The target was O-acetyl-ADP-ribose deacetylase, possibly a single domain of it.

Target sequence: MTRRLPHDARKRGASDRLQVVLDDLTMMNVDAIVNAANETMLGGGGVDGAIHRWAGRELLEACRAVPEVRPGIRCPTGEARITPGFRLSARYVIHTVGPIWHGGQRREPELLASCYRKSLALAREYGLRSIAFPAISCGAYGFPLERAAKIAVREARAFLARDTTLERVLLVAFDDTVHSALRQAATISSSAKKGSD

Starting nanobody (VHH), numbered sequentially: QVQLQESGGGLVQAGGSLRLSCAASGRTSDIMIMGWFRQAPGKEREFVAAIFLIDGATNYADSVKGRFTISRDNAKNTVYLQMNSLKPEDTAVYYCAAFVVVRGGPSASYWGQGTQVTVSS

The predicted pose of the binder on its target:
Amino acid sequence: MTRRLPHDARKRGASDRLQVVLDDLTMMNVDAIVNAANETMLGGGGVDGAIHRWAGRELLEACRAVPEVRPGIRCPTGEARITPGFRLSARYVIHTVGPIWHGGQRREPELLASCYRKSLALAREYGLRSIAFPAISCGAYGFPLERAAKIAVREARAFLARDTTLERVLLVAFDDTVHSALRQAATISSSAKKGSD
Amino acid sequence: QVQLQESGGGLVQAGGSLRLSCAASGRTSDIMIMGWFRQAPGKEREFVAAIFLIDGATNYADSVKGRFTISRDNAKNTVYLQMNSLKPEDTAVYYCAAFVVVRGGPSASYWGQGTQVTVSS
């Protein structure tokens, strides 16, 4: 039901454009899905591997076209890059590299926030109307899930408060544990925002 | 839906220059990235240079930085690769590629047939 935004947009503020869903990111019919990439952008495990498998080999070729800012590094941690989505339902893939968790003293929260900000900025630059995020850094990278969920919701809402063109931001959970954490973060932030009105 | 035609390859002595051209036709408004890849005998195809059409940003492989320049002719849907200070290790078949996002549909890649560049020592 991803194509019903125009009717709902007449009634919605920034917080109504943010949704938390339990679903398969690789199957989302959105303008862009966000890939939790590594700094080479040349594939990996987890959601990165699934995105490459579904997109086909052309995604790897497009990733190779992304410039290296240092030897072997196409997308530094906290940054984002964009490619076509090829055989995915999504039109684009936005590749971002979240921090590996080392206890929180190496600017990991700031770097994770930057992933959301930079990905949303690319979505705006390309005129995209919808974008879907995985729980960046919450798998093998070890970012504490509740903290990561709060950052995701905060950054998406802050962006949507300033942007009127993006119609839908989806925070996509692959399982119930991630889904519950994201919903809790969205409920807490939504309650605080409504309370201040 | 996009056709690519390369030209400009040939034989050149080390230190020389060549300019490759790639003319795109068909649904060119959907092209997101145009670029050049090359493949030497016995090696995998490698990235050379690309240009992002939304903002004109250019990218180069480390092995060609400072020697090669990618540019675009806004009027003709053509990209060029100016190759200066050529070295024998630049010898390869050069392929033009276009990475396309179709509005309301899937994306795709399109490739030219390739043009041979041979750099003699």

All structures and binding changes came from computer prediction, and none was measured experimentally.

The first candidate put aspartates in place of the binder's Ser107 and Ser109, both in CDR3. It ranked far worse than the starting design, the initial reference, and could not be placed reliably on the target. Ser107 had hydrogen-bonded to the backbone of target Gly85 and Phe86, and Ser109 had rested against target Glu58. A carboxylate beside that glutamate may have been repelled, though either replacement could have been responsible.

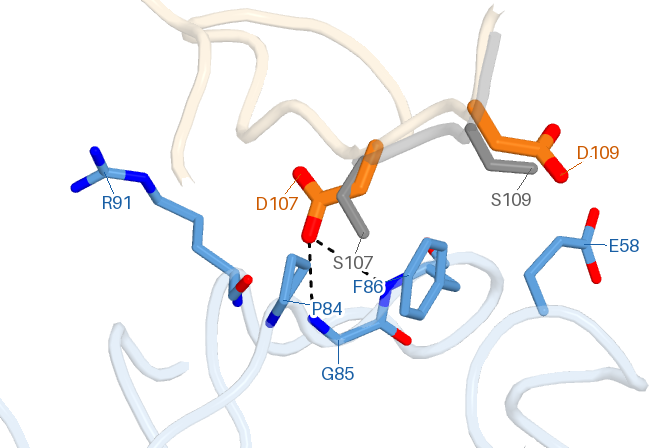
Aspartates in place of Ser107 and Ser109 near target Glu58, Gly85 and Phe86, with old side chains gray, new ones orange and target residues blue. Only one of the repeated predictions is pictured each time, with dashes for its possible hydrogen bonds; the description keeps to bonds found in a majority of the models.

With proline in place of Val102 in CDR3, predicted affinity was higher. The valine had only grazed target Arg91, whereas the proline's backbone hydrogen-bonded to it. The binder's Lys65 also gained a salt bridge with target Glu68. Proline restricts the backbone and may have held the loop in a suitable shape. This candidate became the reference.

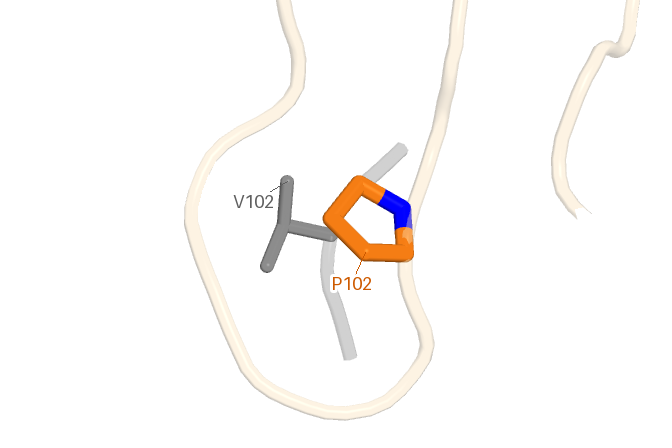
Proline in place of binder Val102, with no target residue near enough to be drawn.

Tyrosine in place of Phe99 in CDR3 was predicted to be deleterious. The ring still lay against target Glu61, Ala62 and Phe86, and added a hydrogen bond to Glu61. However, the binder's framework residues Phe37 and Trp111 lost contact with that glutamate, and its Arg103 came close to the similarly charged target Arg91. The new bond apparently did not offset these changes.

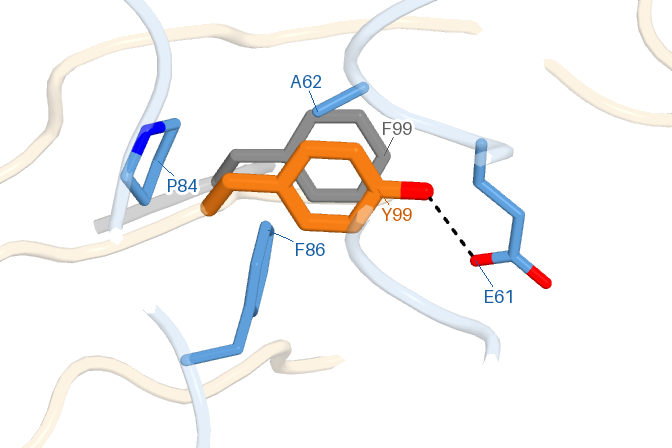
Tyrosine in place of binder Phe99, with target Glu61, Ala62 and Phe86.

Alanine in place of the binder's Ser107 was predicted to be neutral. Hydrogen bonds to the backbone of target Gly85 and Phe86 gave way to packing against Pro84 and Phe86. The hydroxyl therefore seemed dispensable when another small side chain filled the space. The reference kept its serine.

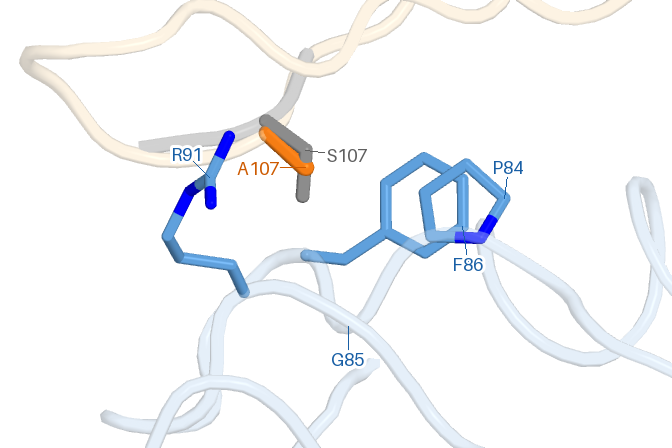
Alanine in place of binder Ser107, with target Pro84, Gly85 and Phe86.

A candidate with lysine in place of Ala50 in CDR2 and glycine in place of Ser107 ranked much worse, with no dependable binding pose. The binder's Ala50 had sat against target Ala65, where a long, charged side chain might not fit. Glycine could also have loosened CDR3 and weakened its hold on target Gly85 and Phe86. The two effects were not separated.

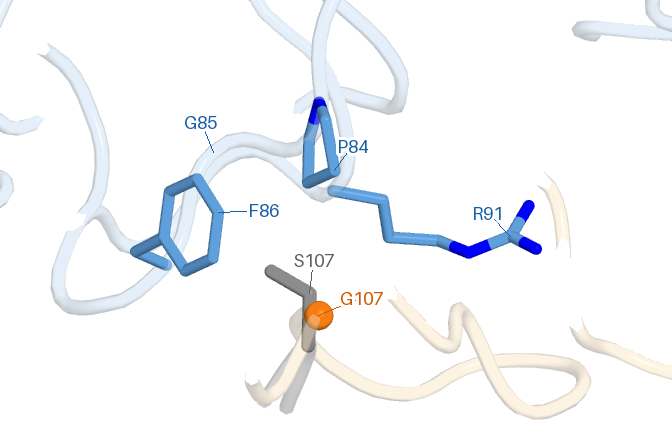
Glycine in place of binder Ser107, overlaid on the reference pose near target Pro84, Gly85 and Phe86.

Predicted affinity was much lower with methionine in place of the binder's Ser107. Unlike serine, it kept no stable contact with the target, and the bond between binder Pro102 and target Arg91 disappeared too. Since alanine had been tolerated, size was the likelier problem than loss of the hydroxyl.

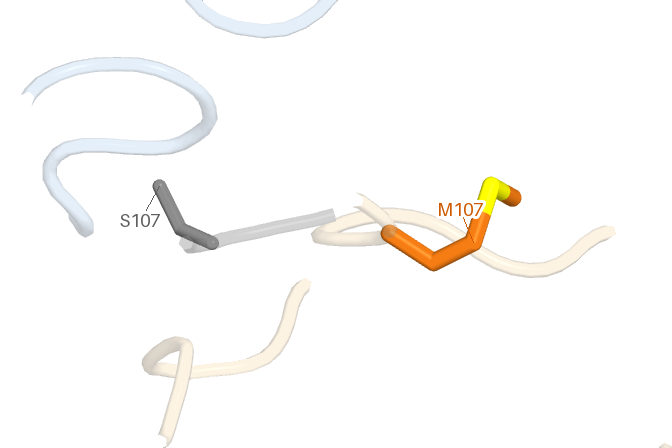
Methionine in place of Ser107, with the earlier binder overlaid on the new pose and no target residue within drawing range.

Methionine in place of Val101 in CDR3 was predicted to be strongly deleterious. The valine had nestled against target Pro84, Arg91 and Tyr92, but the position of the new binder was uncertain. Both residues are hydrophobic, which suggested that this spot depended on valine's short, branched shape.

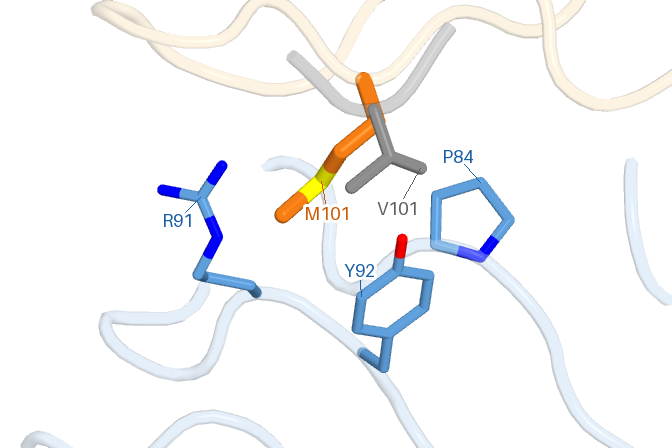
Methionine in place of binder Val101, with target Pro84, Arg91 and Tyr92.

Leucine in place of Val101, together with threonine in place of Ser109, ranked far worse and gave no trustworthy model of the complex. Leucine reaches farther than valine and may have crowded target Pro84, Arg91 and Tyr92. Threonine's extra methyl might have disturbed the hydrogen bonds that the binder's Ser109 made to target Glu58 in the reference. Neither replacement was tried alone.

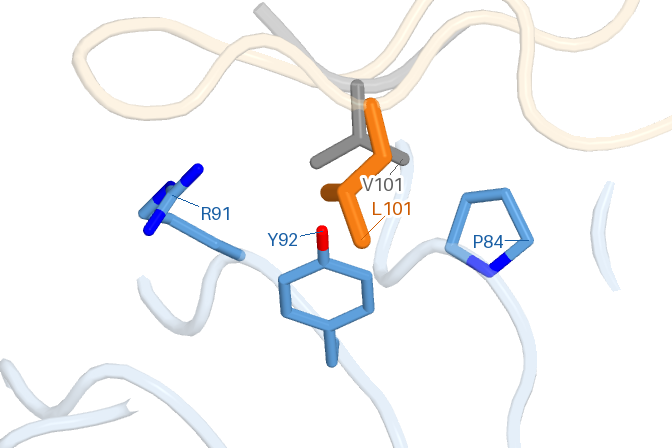
Leucine in place of binder Val101, overlaid on the reference pose beside target Pro84, Arg91 and Tyr92.

The next candidate carried arginine in place of Ile33 in CDR1 and leucine in place of Phe52 in CDR2. Its predicted affinity was far lower, and its pose was unresolved. Ile33 had only brushed target Ala65 and Pro84, while Phe52 had covered target Ala65, Val66 and Pro67. Adding charge beside this nonpolar patch, removing the aromatic ring, or both could have accounted for the loss.

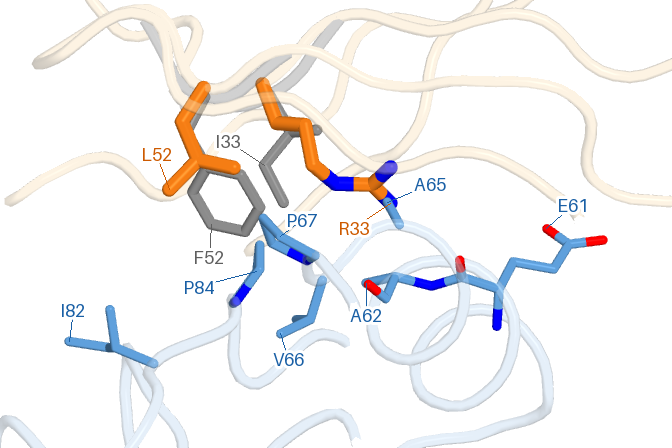
Arginine and leucine in place of binder Ile33 and Phe52, overlaid on the reference pose near target Ala65, Val66, Pro67 and Pro84.

Tryptophan in place of Phe52 and leucine in place of Ile54, both in CDR2, ranked better. Tryptophan kept the contacts with target Ala65 and Val66, traded Pro67 for Ile82, and hydrogen-bonded to the backbone of Ala65. Leucine lay against target Tyr126, as isoleucine had. The indole, a broad ring with a hydrogen-bond donor, seemed well suited to this surface, although its contribution was not isolated. Both replacements entered the reference.

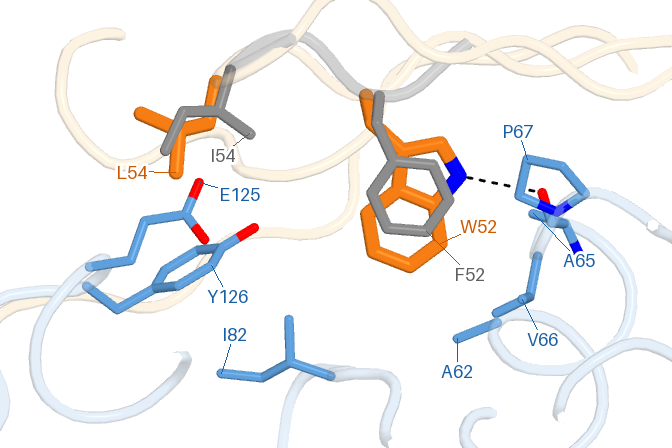
Tryptophan and leucine in place of binder Phe52 and Ile54, with target Ala65, Val66, Ile82 and Tyr126.

With tryptophan in place of the binder's Val101, predicted affinity was much lower. The ring retained target Pro84 and Tyr92, left Arg91, and spread onto Ile82, Thr83 and Tyr126. The binder's Met32 in CDR1 lost those same three contacts, so the bulkier residue appeared to displace a neighbor that already served this patch.

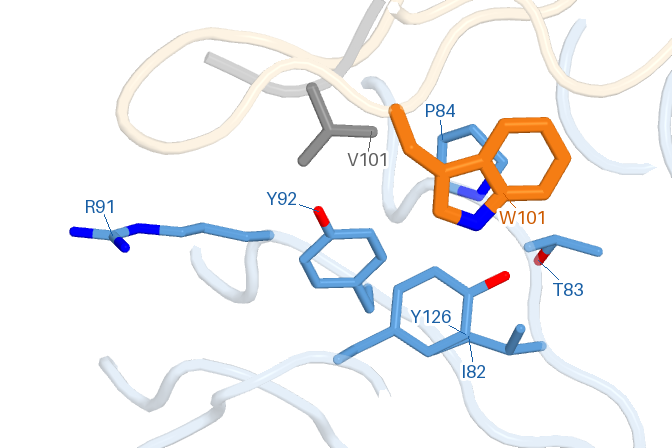
Tryptophan in place of binder Val101, with target Ile82, Thr83, Pro84, Tyr92 and Tyr126.

Serine in place of the binder's Phe99 was predicted to be highly deleterious, and no convincing pose emerged. A small polar side chain presumably could not fill the space against target Glu61, Ala62 and Phe86. Taken with the tyrosine result, this pointed to a preference for an aromatic ring without a polar tip.

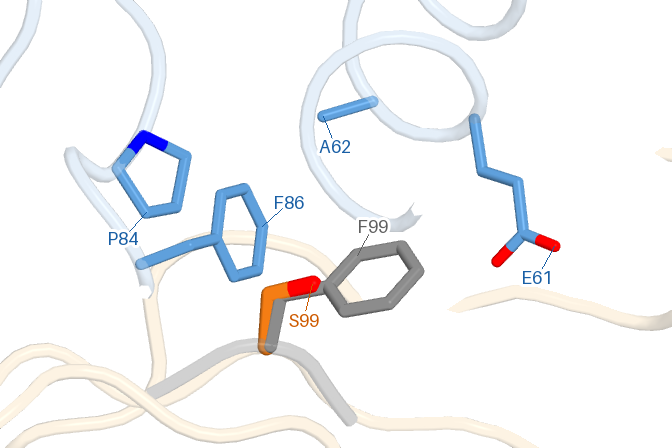
Serine in place of binder Phe99, with target Glu61, Ala62 and Phe86.

Proline in place of Asn59 in CDR2 ranked far better. Asparagine had hydrogen-bonded to the backbone of target Arg64 and Val66 and touched Ala65, Val66 and Pro67. Proline kept only Pro67, and the binder's Ala50 lost contact with target Ala65. The contacts did not explain the gain, though a stiffer backbone may have helped. This candidate became the reference.

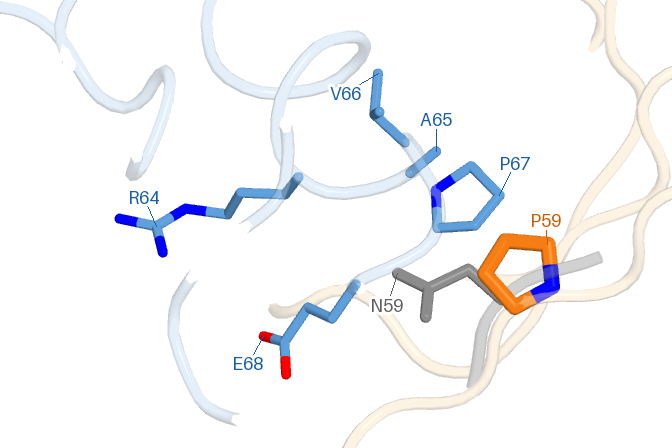
Proline in place of binder Asn59, with target Arg64, Ala65, Val66 and Pro67.

Phenylalanine in place of Pro59, combined with arginine in place of Val101, ranked worse. The binder adopted a different pose, in which Phe59 lay on target Ile82, Thr83, Pro84, Tyr92 and Tyr126, away from Pro67. Its Arg101 found no lasting partner. The ring may have been drawn to that hydrophobic patch, or the arginine repelled by target Arg91, but the paired replacements left the cause open.

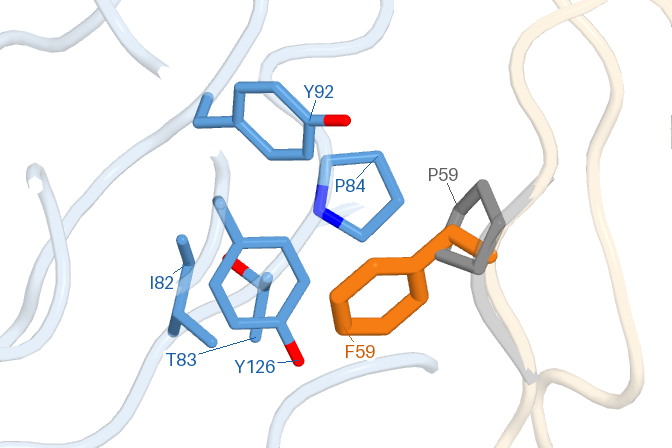
Phenylalanine in place of Pro59, with the earlier binder overlaid on the new pose near target Ile82, Pro84, Tyr92 and Tyr126.

Valine in place of the binder's Trp52 gave a much lower predicted affinity. It made only a glancing contact with target Ala65, losing the backbone hydrogen bond and the packing against Val66 and Ile82. Valine was probably too short to span this surface, consistent with the earlier candidate that carried leucine here.

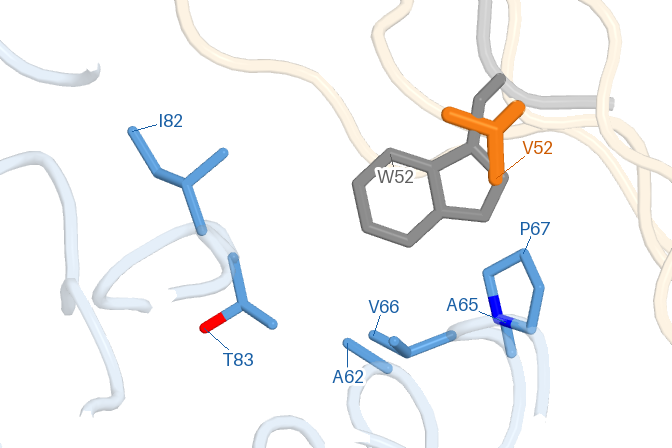
Valine in place of binder Trp52, with target Ala65, Val66 and Ile82.

The best design combined Trp52, Leu54, Pro59 and Pro102. It ranked far better than the starting nanobody, and its interface was predicted with confidence.

Final sequence: QVQLQESGGGLVQAGGSLRLSCAASGRTSDIMIMGWFRQAPGKEREFVAAIWLLDGATPYADSVKGRFTISRDNAKNTVYLQMNSLKPEDTAVYYCAAFVVPRGGPSASYWGQGTQVTVSS

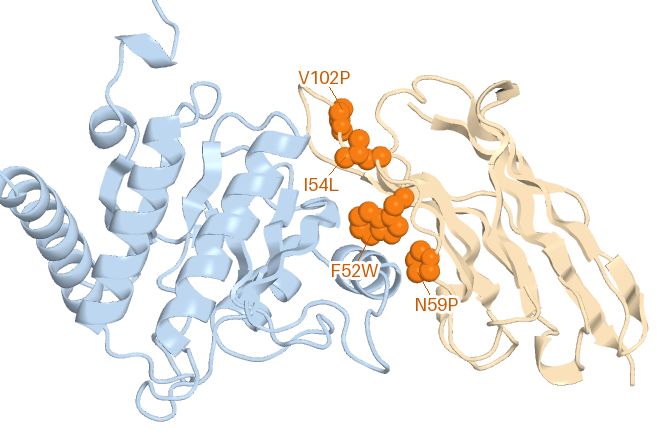
The final complex, with the target pale blue, the binder pale orange and side chains that differ from the start as orange spheres.

Overall, the predictions favored a binder with closely fitted hydrophobic side chains: a large aromatic at position 52 over target Ala65, Val66 and Ile82, phenylalanine at 99 against target Glu61, Ala62 and Phe86, and compact valine at 101 against target Pro84, Arg91 and Tyr92. They also favored prolines at binder positions 59 and 102, and serine or alanine at 107. In the final model, binder Met32 and Leu54 covered the patch around target Tyr126, and binder Ser109 hydrogen-bonded to target Glu58. The framework contributed too, with Phe37, Trp111 and a salt bridge from Arg45 at target Glu61, and Phe47 at target Arg64 and Ala65.

The predictions argued against enlarging binder position 101, placing a long side chain at 107, removing the rings at 52 or 99, or adding a hydroxyl to Phe99. Every candidate with a new charge also ranked worse, although each carried a second replacement. Extra hydrogen bonds or wider packing were not favored where they came at the expense of a neighbor's contacts.